User: How can a small protein hold on to a helical surface where greasy side chains lie among charged ones that prefer water? The target is Cmr5, a CRISPR type III-B/RAMP module-associated protein from Pseudomonadota, and the design is a 74-residue minibinder.

Target: MKKRSRIRVPVTQGLKDIYAMDMHLPYQSACAGKFTVVAFARMAAAISVVRYALELGQTKTPEAIPILEAAIAVLQHVRQRGDEKEVWEITESERPAVLDGIQVAEQCIGTLSVSMLEQAAALLLQQVNSETAV

Starting binder: MHSFYFNLNEEVFLDFIEILEEYKKPLKDGPEDGKKYVVKFVGKLLKSLGGQMSKKTLKKFKKVYKAYKDIANA

Predicted structure:
């Protein structure tokens, strides 16, 4: 079965670079001791969108997924700590897993299409909305 | 909530410049390897996106890029 060609627009270099920046700039702010909930949200959303997009696209690089999931798990601890204590940080012991996730996500963006990113983002927003309805 | 970028237009470019302005101070205070990486990355963005920007927006982006280079050289 052929996919519709207009949906399979490749990710441009500019879009790849924007996603990479949404991960690296927040990471650098964390390293500088200037991490915020906004920086966390940009980083976590970007990594998560790539993670879900790889699953939707049935990636040929499945070894990327455990690395992304490890980063997301660390970021869930960061979020829990920020929510409970109003302290937004990525500890030195947490940084390697987060950075590995960022680097893998950056490498994987080139294998995705705009449609995959859109679908992943929509699923992420749907999950956030349903969780806040409690 | 985080904005997701799927299409590149002037509004997205201006958003991006504003984000870059927000991170200048955190970058300045951060590790040297991170500064060099980010400055190289912003230069890459200028090269890949600059042709799609209006003249006015491109001027703003170049100004931000210069500020980032100054941070890395300080």
């Amino acid at each position: 079965m052929k996919k519709r060609s207009r949906i399979r627009v490749p990710v441009t270099q500019g879009l790849k670079d924007i996603y990479a920046m949404d991960m690296h700039l927040p990471y650098q702010s964390a390293c500088a001791g200037k991490f915020t909930v906004v920086a966390f949200a940009r980083m976590a959303a970007a990594i998560s969108v790539v993670r879900y997009a790889l699953e939707l696209g049935q990636t040929k690089t499945p070894e990327a997924i455990p690395i992304l999931e490890a980063a997301i798990a660390v970021l869930q601890h960061v979020r829990q700590r920020g929510d409970e204590k109003e302290v937004w940080e990525i500890t030195e012991s947490e940084r390697p897993a987060v950075l590995d996730g960022i680097q893998v996500a950056e490498q994987c963006i080139g294998t995705l299409s705009v449609s995959m990113l859109e679908q992943a983002a929509a699923l992420l927003l749907q999950q956030v909305n349903s969780e806040t309805a409690v | 909530m985080h904005s997701f970028y799927f299409n590149l237009n002037e509004e997205v470019f201006l958003d991006f410049i504003e984000i870059l302005e927000e991170y200048k101070k955190p970058l300045k205070d951060g590790p040297e390897d991170g500064k060099k990486y980010v400055v190289k990355f912003v230069g890459k963005l200028l090269k890949s996106l600059g042709g799609q920007m209006s003249k006015k927006t491109l001027k703003k982006f170049k100004k931000v890029y210069k500020a980032y280079k100054d941070i890395a050289n300080a």

Model: It has to cover nonpolar patches without burying unpartnered charges. Every structure and outcome here is computed, by comparing predicted interfaces, and none is measured. Each variant is built on and judged against the incumbent, the best design so far. Residues are the binder's unless assigned to the target.

User: The start has no reliable pose, so its contacts are unknown. Could p.Phe6Leu + p.Glu22Ser + p.Tyr23Phe + p.Asp29Pro, in the opening loop and helix 1, cost it some grip?

Model: Yes, the predicted grip loosens. This variant also lacks a dependable pose, so contacts cannot say why.

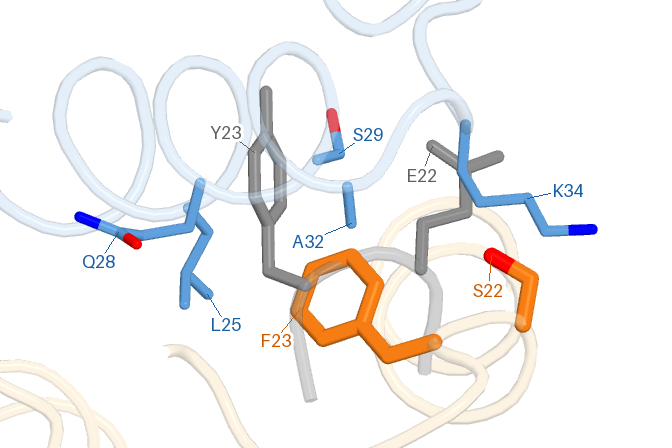
Replacements p.Tyr23Phe + p.Glu22Ser near target Leu25, Ser29 and Lys34, with the old binder laid onto the new pose, old side chains gray, new ones orange and target residues blue. Here and below, any dashes link polar atoms that lie close in one sampled model; a bond that most other predictions lack is treated as absent in the text.

User: Does binding survive p.Tyr5Leu + p.Ile19Tyr + p.Tyr23Val + p.Lys44Thr intact? They span the opening loop and the first two helices.

Model: No, modelled binding weakens. Placement stays uncertain, and no single replacement can be blamed.

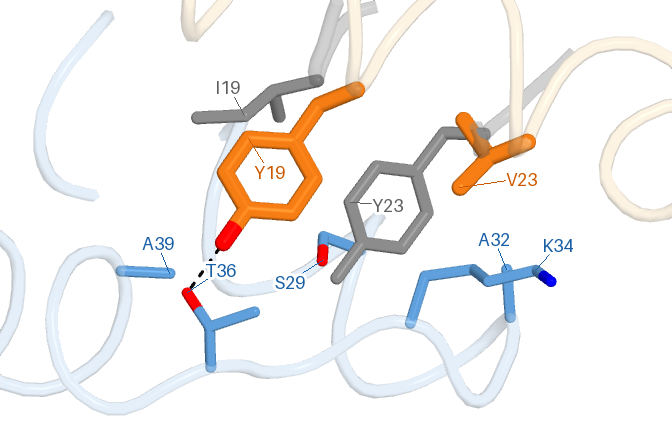
Replacements p.Tyr23Val + p.Ile19Tyr near target Ser29, Lys34 and Ala39, with the old binder overlaid on the new pose.

User: Is binding worse or better with p.Phe4Thr + p.Phe6Tyr + p.Leu20Phe + p.Pro26Tyr, in the opening loop and helix 1?

Model: Worse, by prediction, with no trustworthy contacts to explain it.

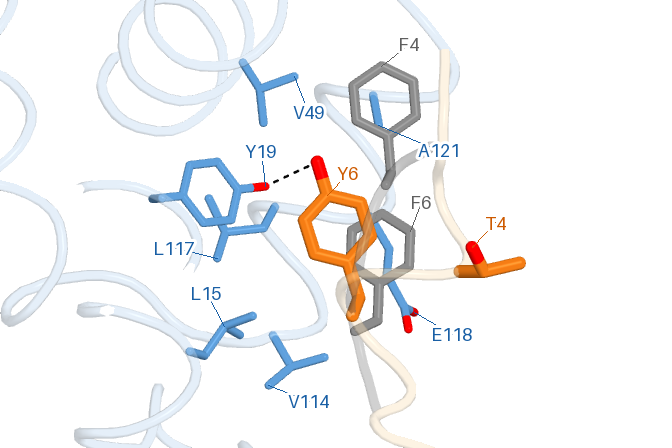
Replacements p.Phe6Tyr + p.Phe4Thr near target Val49, Leu117 and Ala121.

User: Does p.Tyr23Trp, enlarging an aromatic side chain in helix 1, reduce affinity?

Model: Yes, computed affinity seems to decrease. The larger ring may fit poorly, but no reliable pose confirms that.

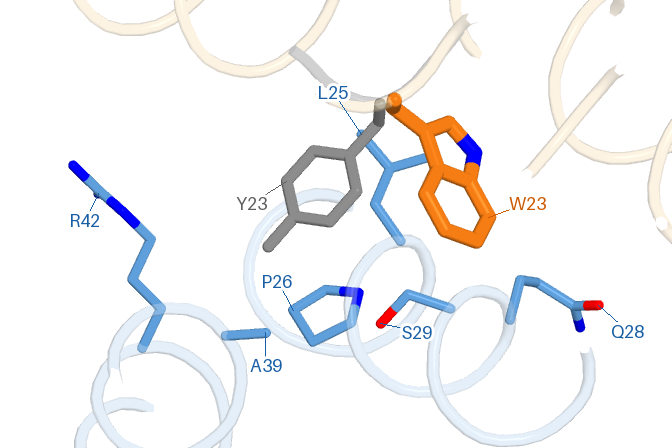
Replacement p.Tyr23Trp near target Leu25, Pro26 and Ser29.

User: Does p.Leu45Asp, in helix 2, retain, exceed or fall short of the incumbent's binding?

Model: It is predicted to fall short, so the start stays. Trading a greasy side chain for a charge may hurt, though the pose remains unresolved.

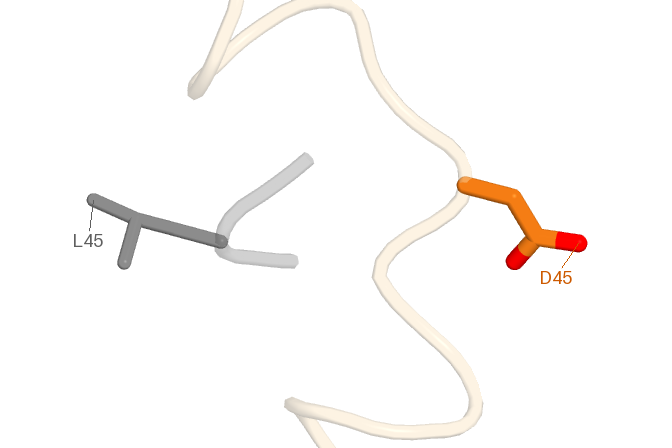
Replacement p.Leu45Asp, with the old binder overlaid on the new pose and no target residue near enough to draw.

User: Could p.Ser3Leu, in the opening loop, cost some grip?

Model: No, the modelled grip tightens, and this becomes the incumbent. A credible pose appears, with Leu3 against target Ala41, Arg42 and Ala45. Those alanines and the arginine's hydrocarbon stem probably suit leucine better than small, polar serine.

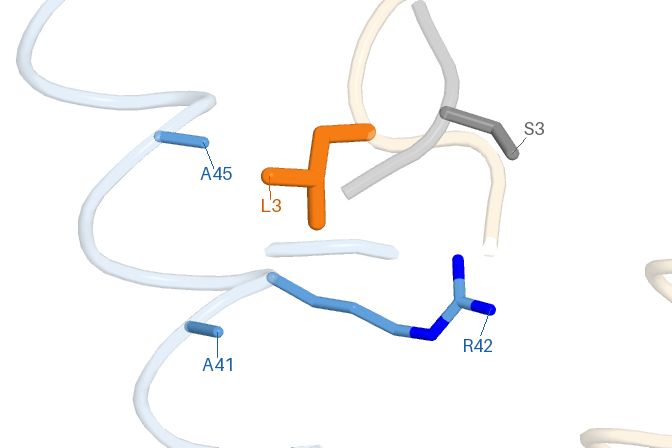
Replacement p.Ser3Leu near target Ala41, Arg42 and Ala45.

User: In the loops, Phe6 now meets target Leu117, Glu118 and Ala121, and Gly30 grazes target Ala32. In the helices, Phe16 covers target Ile18 and Met21, and Phe41 covers target Ala20 and Met21. Does binding survive p.Phe6Met + p.Phe16Trp + p.Gly30Gln + p.Phe41Tyr intact?

Model: No, predicted binding weakens, and the pose becomes uncertain. Altering several nonpolar contacts may spoil the fit, but their effects cannot be separated.

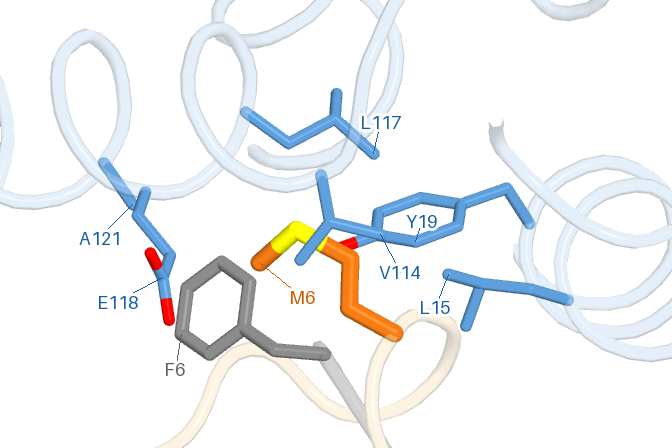
Replacement p.Phe6Met near target Leu117, Glu118 and Ala121, with the variant overlaid on the earlier pose.

User: Leu3 rests on target Ala41, Arg42 and Ala45. Is binding worse or better with p.Leu3Tyr?

Model: Neither; it is computed to be about unchanged, so leucine stays. Tyr3 keeps target Ala41 and Arg42, while Tyr5 loses its hydrogen bond to that arginine. Either large side chain apparently supplies packing that serine cannot.

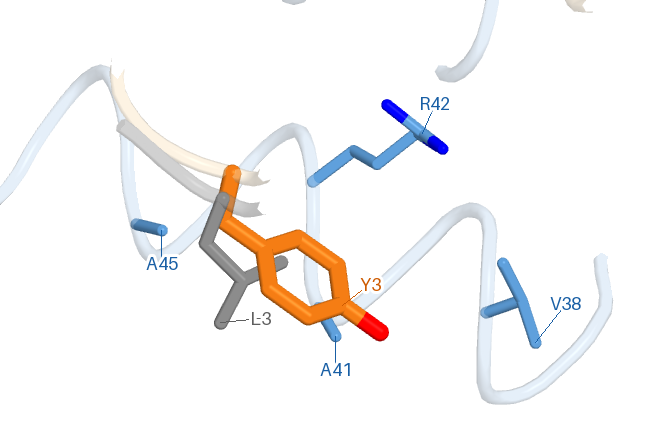
Replacement p.Leu3Tyr near target Ala41, Arg42 and Ala45.

User: Tyr23 lies against target Leu25, Pro26, Ser29 and Ala39. Does p.Tyr23Asp reduce affinity?

Model: Yes, predicted affinity seems to drop, and no clear pose remains. A short, charged side chain is probably a poor cover for this largely nonpolar patch.

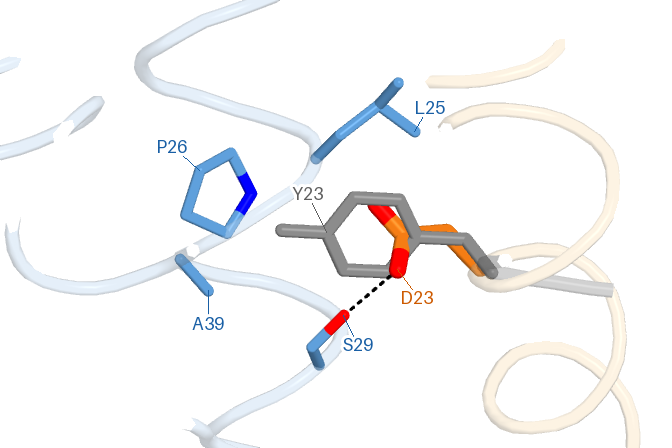
Replacement p.Tyr23Asp near target Leu25, Pro26 and Ala39.

User: Leu8, in the opening loop, touches target Gly14 and Leu15. Determine whether p.Leu8Ser retains, exceeds or falls short of the incumbent's binding.

Model: It falls far short in the prediction, with no settled pose. Serine likely cannot fill the space over the target's glycine as leucine does.

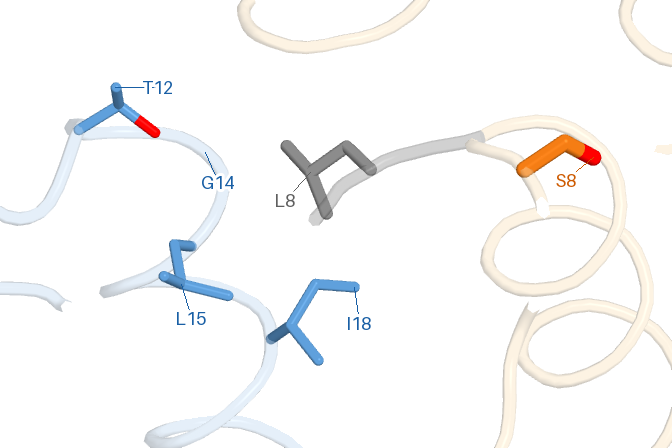
Replacement p.Leu8Ser near target Gly14 and Leu15, with the variant overlaid on the earlier pose.

User: Could p.Tyr23Met, removing the ring from the patch around target Leu25 and Pro26, cost some grip?

Model: Yes, the computed grip loosens greatly, and placement becomes unreliable. Since tryptophan and aspartate also lose, this position seems to need tyrosine's particular shape, beyond mere greasiness.

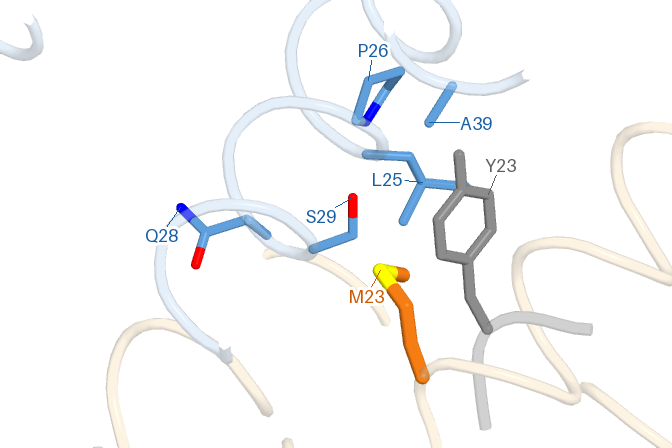
Replacement p.Tyr23Met near target Leu25, Pro26 and Ser29.

User: Phe41, in helix 2, sits on target Ala20 and Met21. Does binding survive p.Phe41Ile intact?

Model: Yes, and predicted binding improves greatly, making this the incumbent. Ile41 keeps those partners and adds target His24. Tyr5 gains a hydrogen bond to target Asp22, Asp29 reaches target Lys34, and Tyr37 meets target Glu106. Meanwhile, the His2 backbone loses its hydrogen bond to target Arg42, and Leu3 leaves target Ala41 and Arg42. The smaller, branched side chain may let the whole binder settle differently.

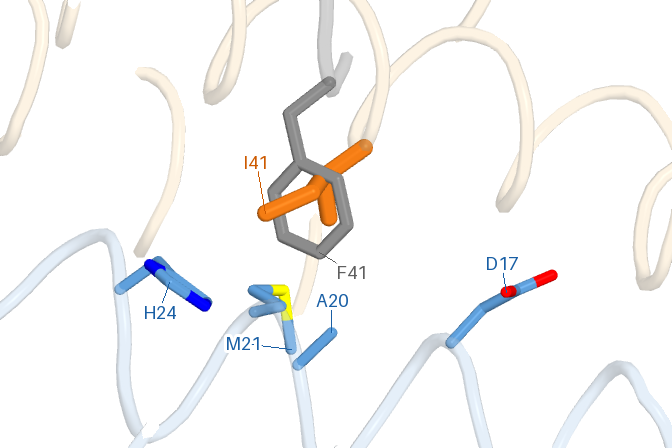
Replacement p.Phe41Ile near target Ala20, Met21 and His24.

User: Loop residue Phe4 contacts target Ala121 and Leu125. In helix 2, Tyr37 touches target His24 and hydrogen-bonds to target Glu106, while Leu45 covers target Asp17, Ile18 and Met21. Ile71, in helix 3, has no consistent target partner. Is binding worse or better with p.Phe4Leu + p.Tyr37Lys + p.Leu45Ala + p.Ile71Glu?

Model: Worse, as modelled. Leu4 lies on target Ala45, Val49 and Ala121, Lys37 keeps only target His24, and the binder's Ala45 keeps only target Met21. Tyr5 also loses its bond to target Asp22. Thinner packing along helix 2 is a plausible cause, but no replacement is isolated.

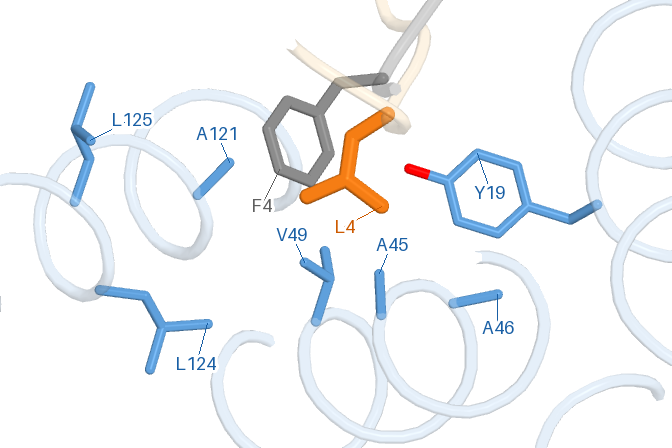
Replacement p.Phe4Leu near target Val49, Ala121 and Leu125.

User: Pro26, in helix 1, meets target Ser29 and Lys34. Does p.Pro26Val reduce affinity?

Model: No, expected affinity seems steady, and the incumbent stays. Valine keeps the same partners, while Asp29 shifts from target Lys34 to target Ala32. Either compact, nonpolar residue appears adequate.

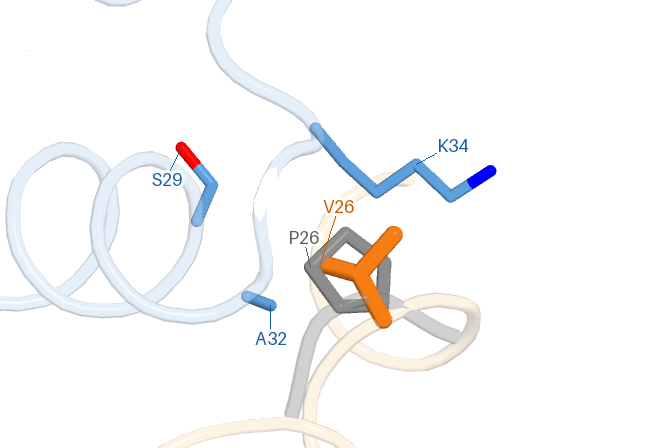
Replacement p.Pro26Val near target Ser29, Ala32 and Lys34.

User: Val38, in helix 2, presses against target Leu25 and Gln28. Does p.Val38Ala retain, exceed or fall short of the incumbent's binding?

Model: Its computed binding falls short. Alanine only brushes target Leu25, and Tyr37 moves its hydrogen bond from target Glu106 to target His24. The missing methyl groups probably leave a gap, although Ile41 now reaches target Leu25.

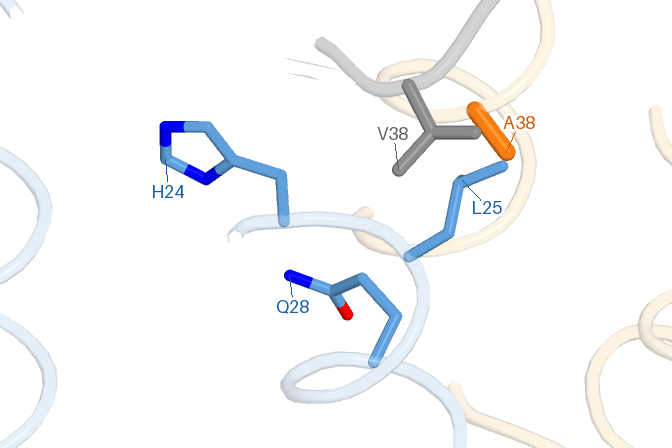
Replacement p.Val38Ala near target His24, Leu25 and Gln28.

User: Ile19, in helix 1, leans on target Arg42. Could p.Ile19Asp cost some grip?

Model: Yes, the predicted grip loosens. Asp19 forms a salt bridge with target Arg42 but sits close to target Asp22, which loses its hydrogen bond from Tyr5. Repulsion between the acids may outweigh the new attraction.

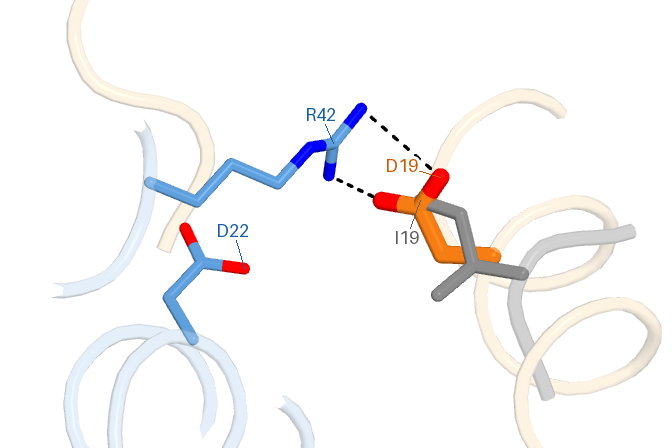
Replacement p.Ile19Asp near target Asp22 and Arg42.

User: Pro31, in the loop after helix 1, touches target Cys31. Does binding survive p.Pro31Ser intact?

Model: No, modelled binding weakens sharply. Serine makes no lasting target contact, and the hydrogen bonds to target Asp22 and Glu106 disappear, despite some gains elsewhere. In this design, proline's rigidity may hold the loop in place.

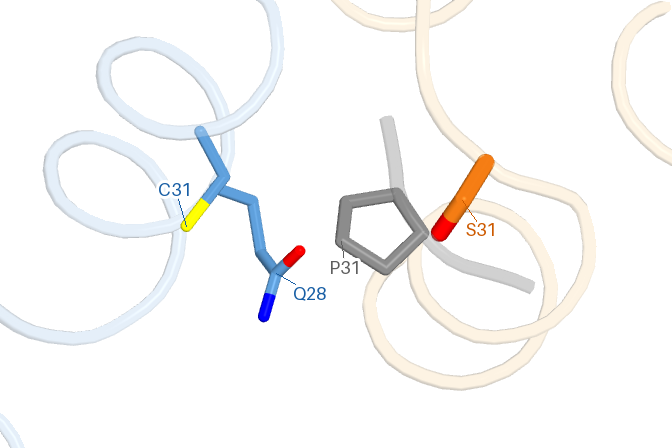
Replacement p.Pro31Ser near target Gln28 and Cys31.

User: Pro26 meets target Ser29 and Lys34, Gly30 skims target Ala32, Tyr37 engages target His24 and Glu106, and Val38 covers target Leu25 and Gln28. Is binding worse or better with p.Pro26Val + p.Gly30Phe + p.Tyr37Ile + p.Val38Ala?

Model: Better, by prediction, and all four enter the incumbent. Val26 keeps target Lys34, Phe30 lies across target Gln28 and Ser29, and Ile37 keeps target His24. Ala38 hardly reaches target Leu25, which Ile41 now contacts. The new ring may make up for alanine's lost packing, but credit belongs to the combination, which includes a replacement that loses alone.

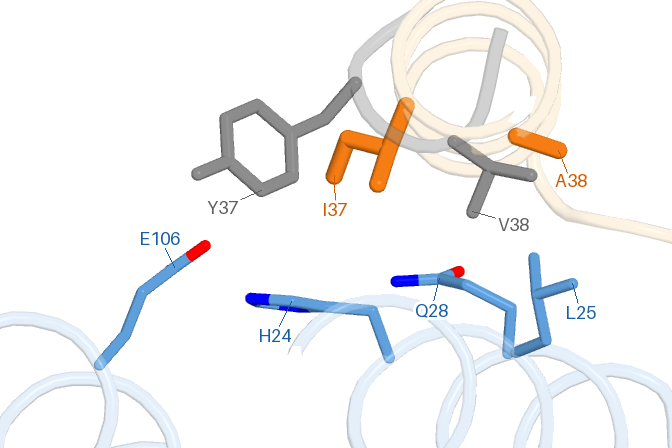
Replacements p.Tyr37Ile + p.Val38Ala near target His24, Leu25, Gln28 and Glu106.

User: Pro31 still touches target Cys31. Does p.Pro31Ser reduce this incumbent's affinity?

Model: No, computed affinity seems steady, though proline is kept. Ser31 merely grazes target Gln28, while Phe30 gains target Ala32 and Phe6 gains target Ala121. Perhaps Phe30 now anchors the loop, leaving proline less important.

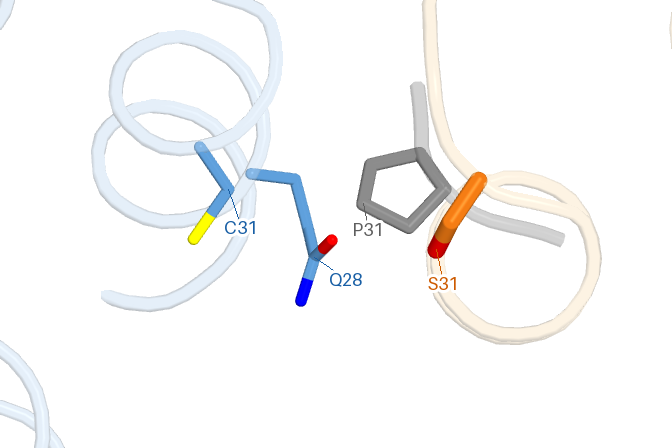
Replacement p.Pro31Ser beside target Gln28 and Cys31.

User: Which design ranks highest overall?

Model: The one carrying p.Ser3Leu + p.Pro26Val + p.Gly30Phe + p.Tyr37Ile + p.Val38Ala + p.Phe41Ile. Its interface is confidently modelled, and it is predicted to bind far better than the start.

Its sequence: MHLFYFNLNEEVFLDFIEILEEYKKVLKDFPEDGKKIAVKIVGKLLKSLGGQMSKKTLKKFKKVYKAYKDIANA

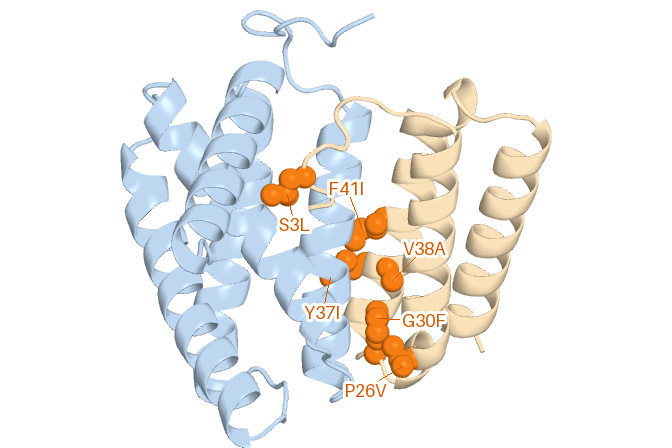
The whole final complex, with the target pale blue, the binder pale orange and side chains that differ from the start as orange spheres.

User: What does this target want from a binder?

Model: The predictions favor broad, mostly nonpolar coverage of its helices. In the opening loop, that means a large side chain at position 3 near target Ala45, with Phe4 on target Ala121 and Leu125, and Phe6 around target Leu15 and Leu117. Centrally, Phe16, Leu20, Ile41 and Leu45 surround target Met21, with isoleucine strongly preferred to phenylalanine at 41, while Ser48 hydrogen-bonds to target Asp17. Farther along, the predictions favor tyrosine at 23 over target Leu25 and Pro26, a compact residue at 26, and Phe30 in company with Ile37 and Ala38.

They argue against serine at 3 or 8, replacing Tyr23, and aspartate at 19 or 45, even where a salt bridge is on offer. Serine at 31 and alanine at 38 depend on their neighbors, and are best avoided unless the surrounding loop and helix supply other packing.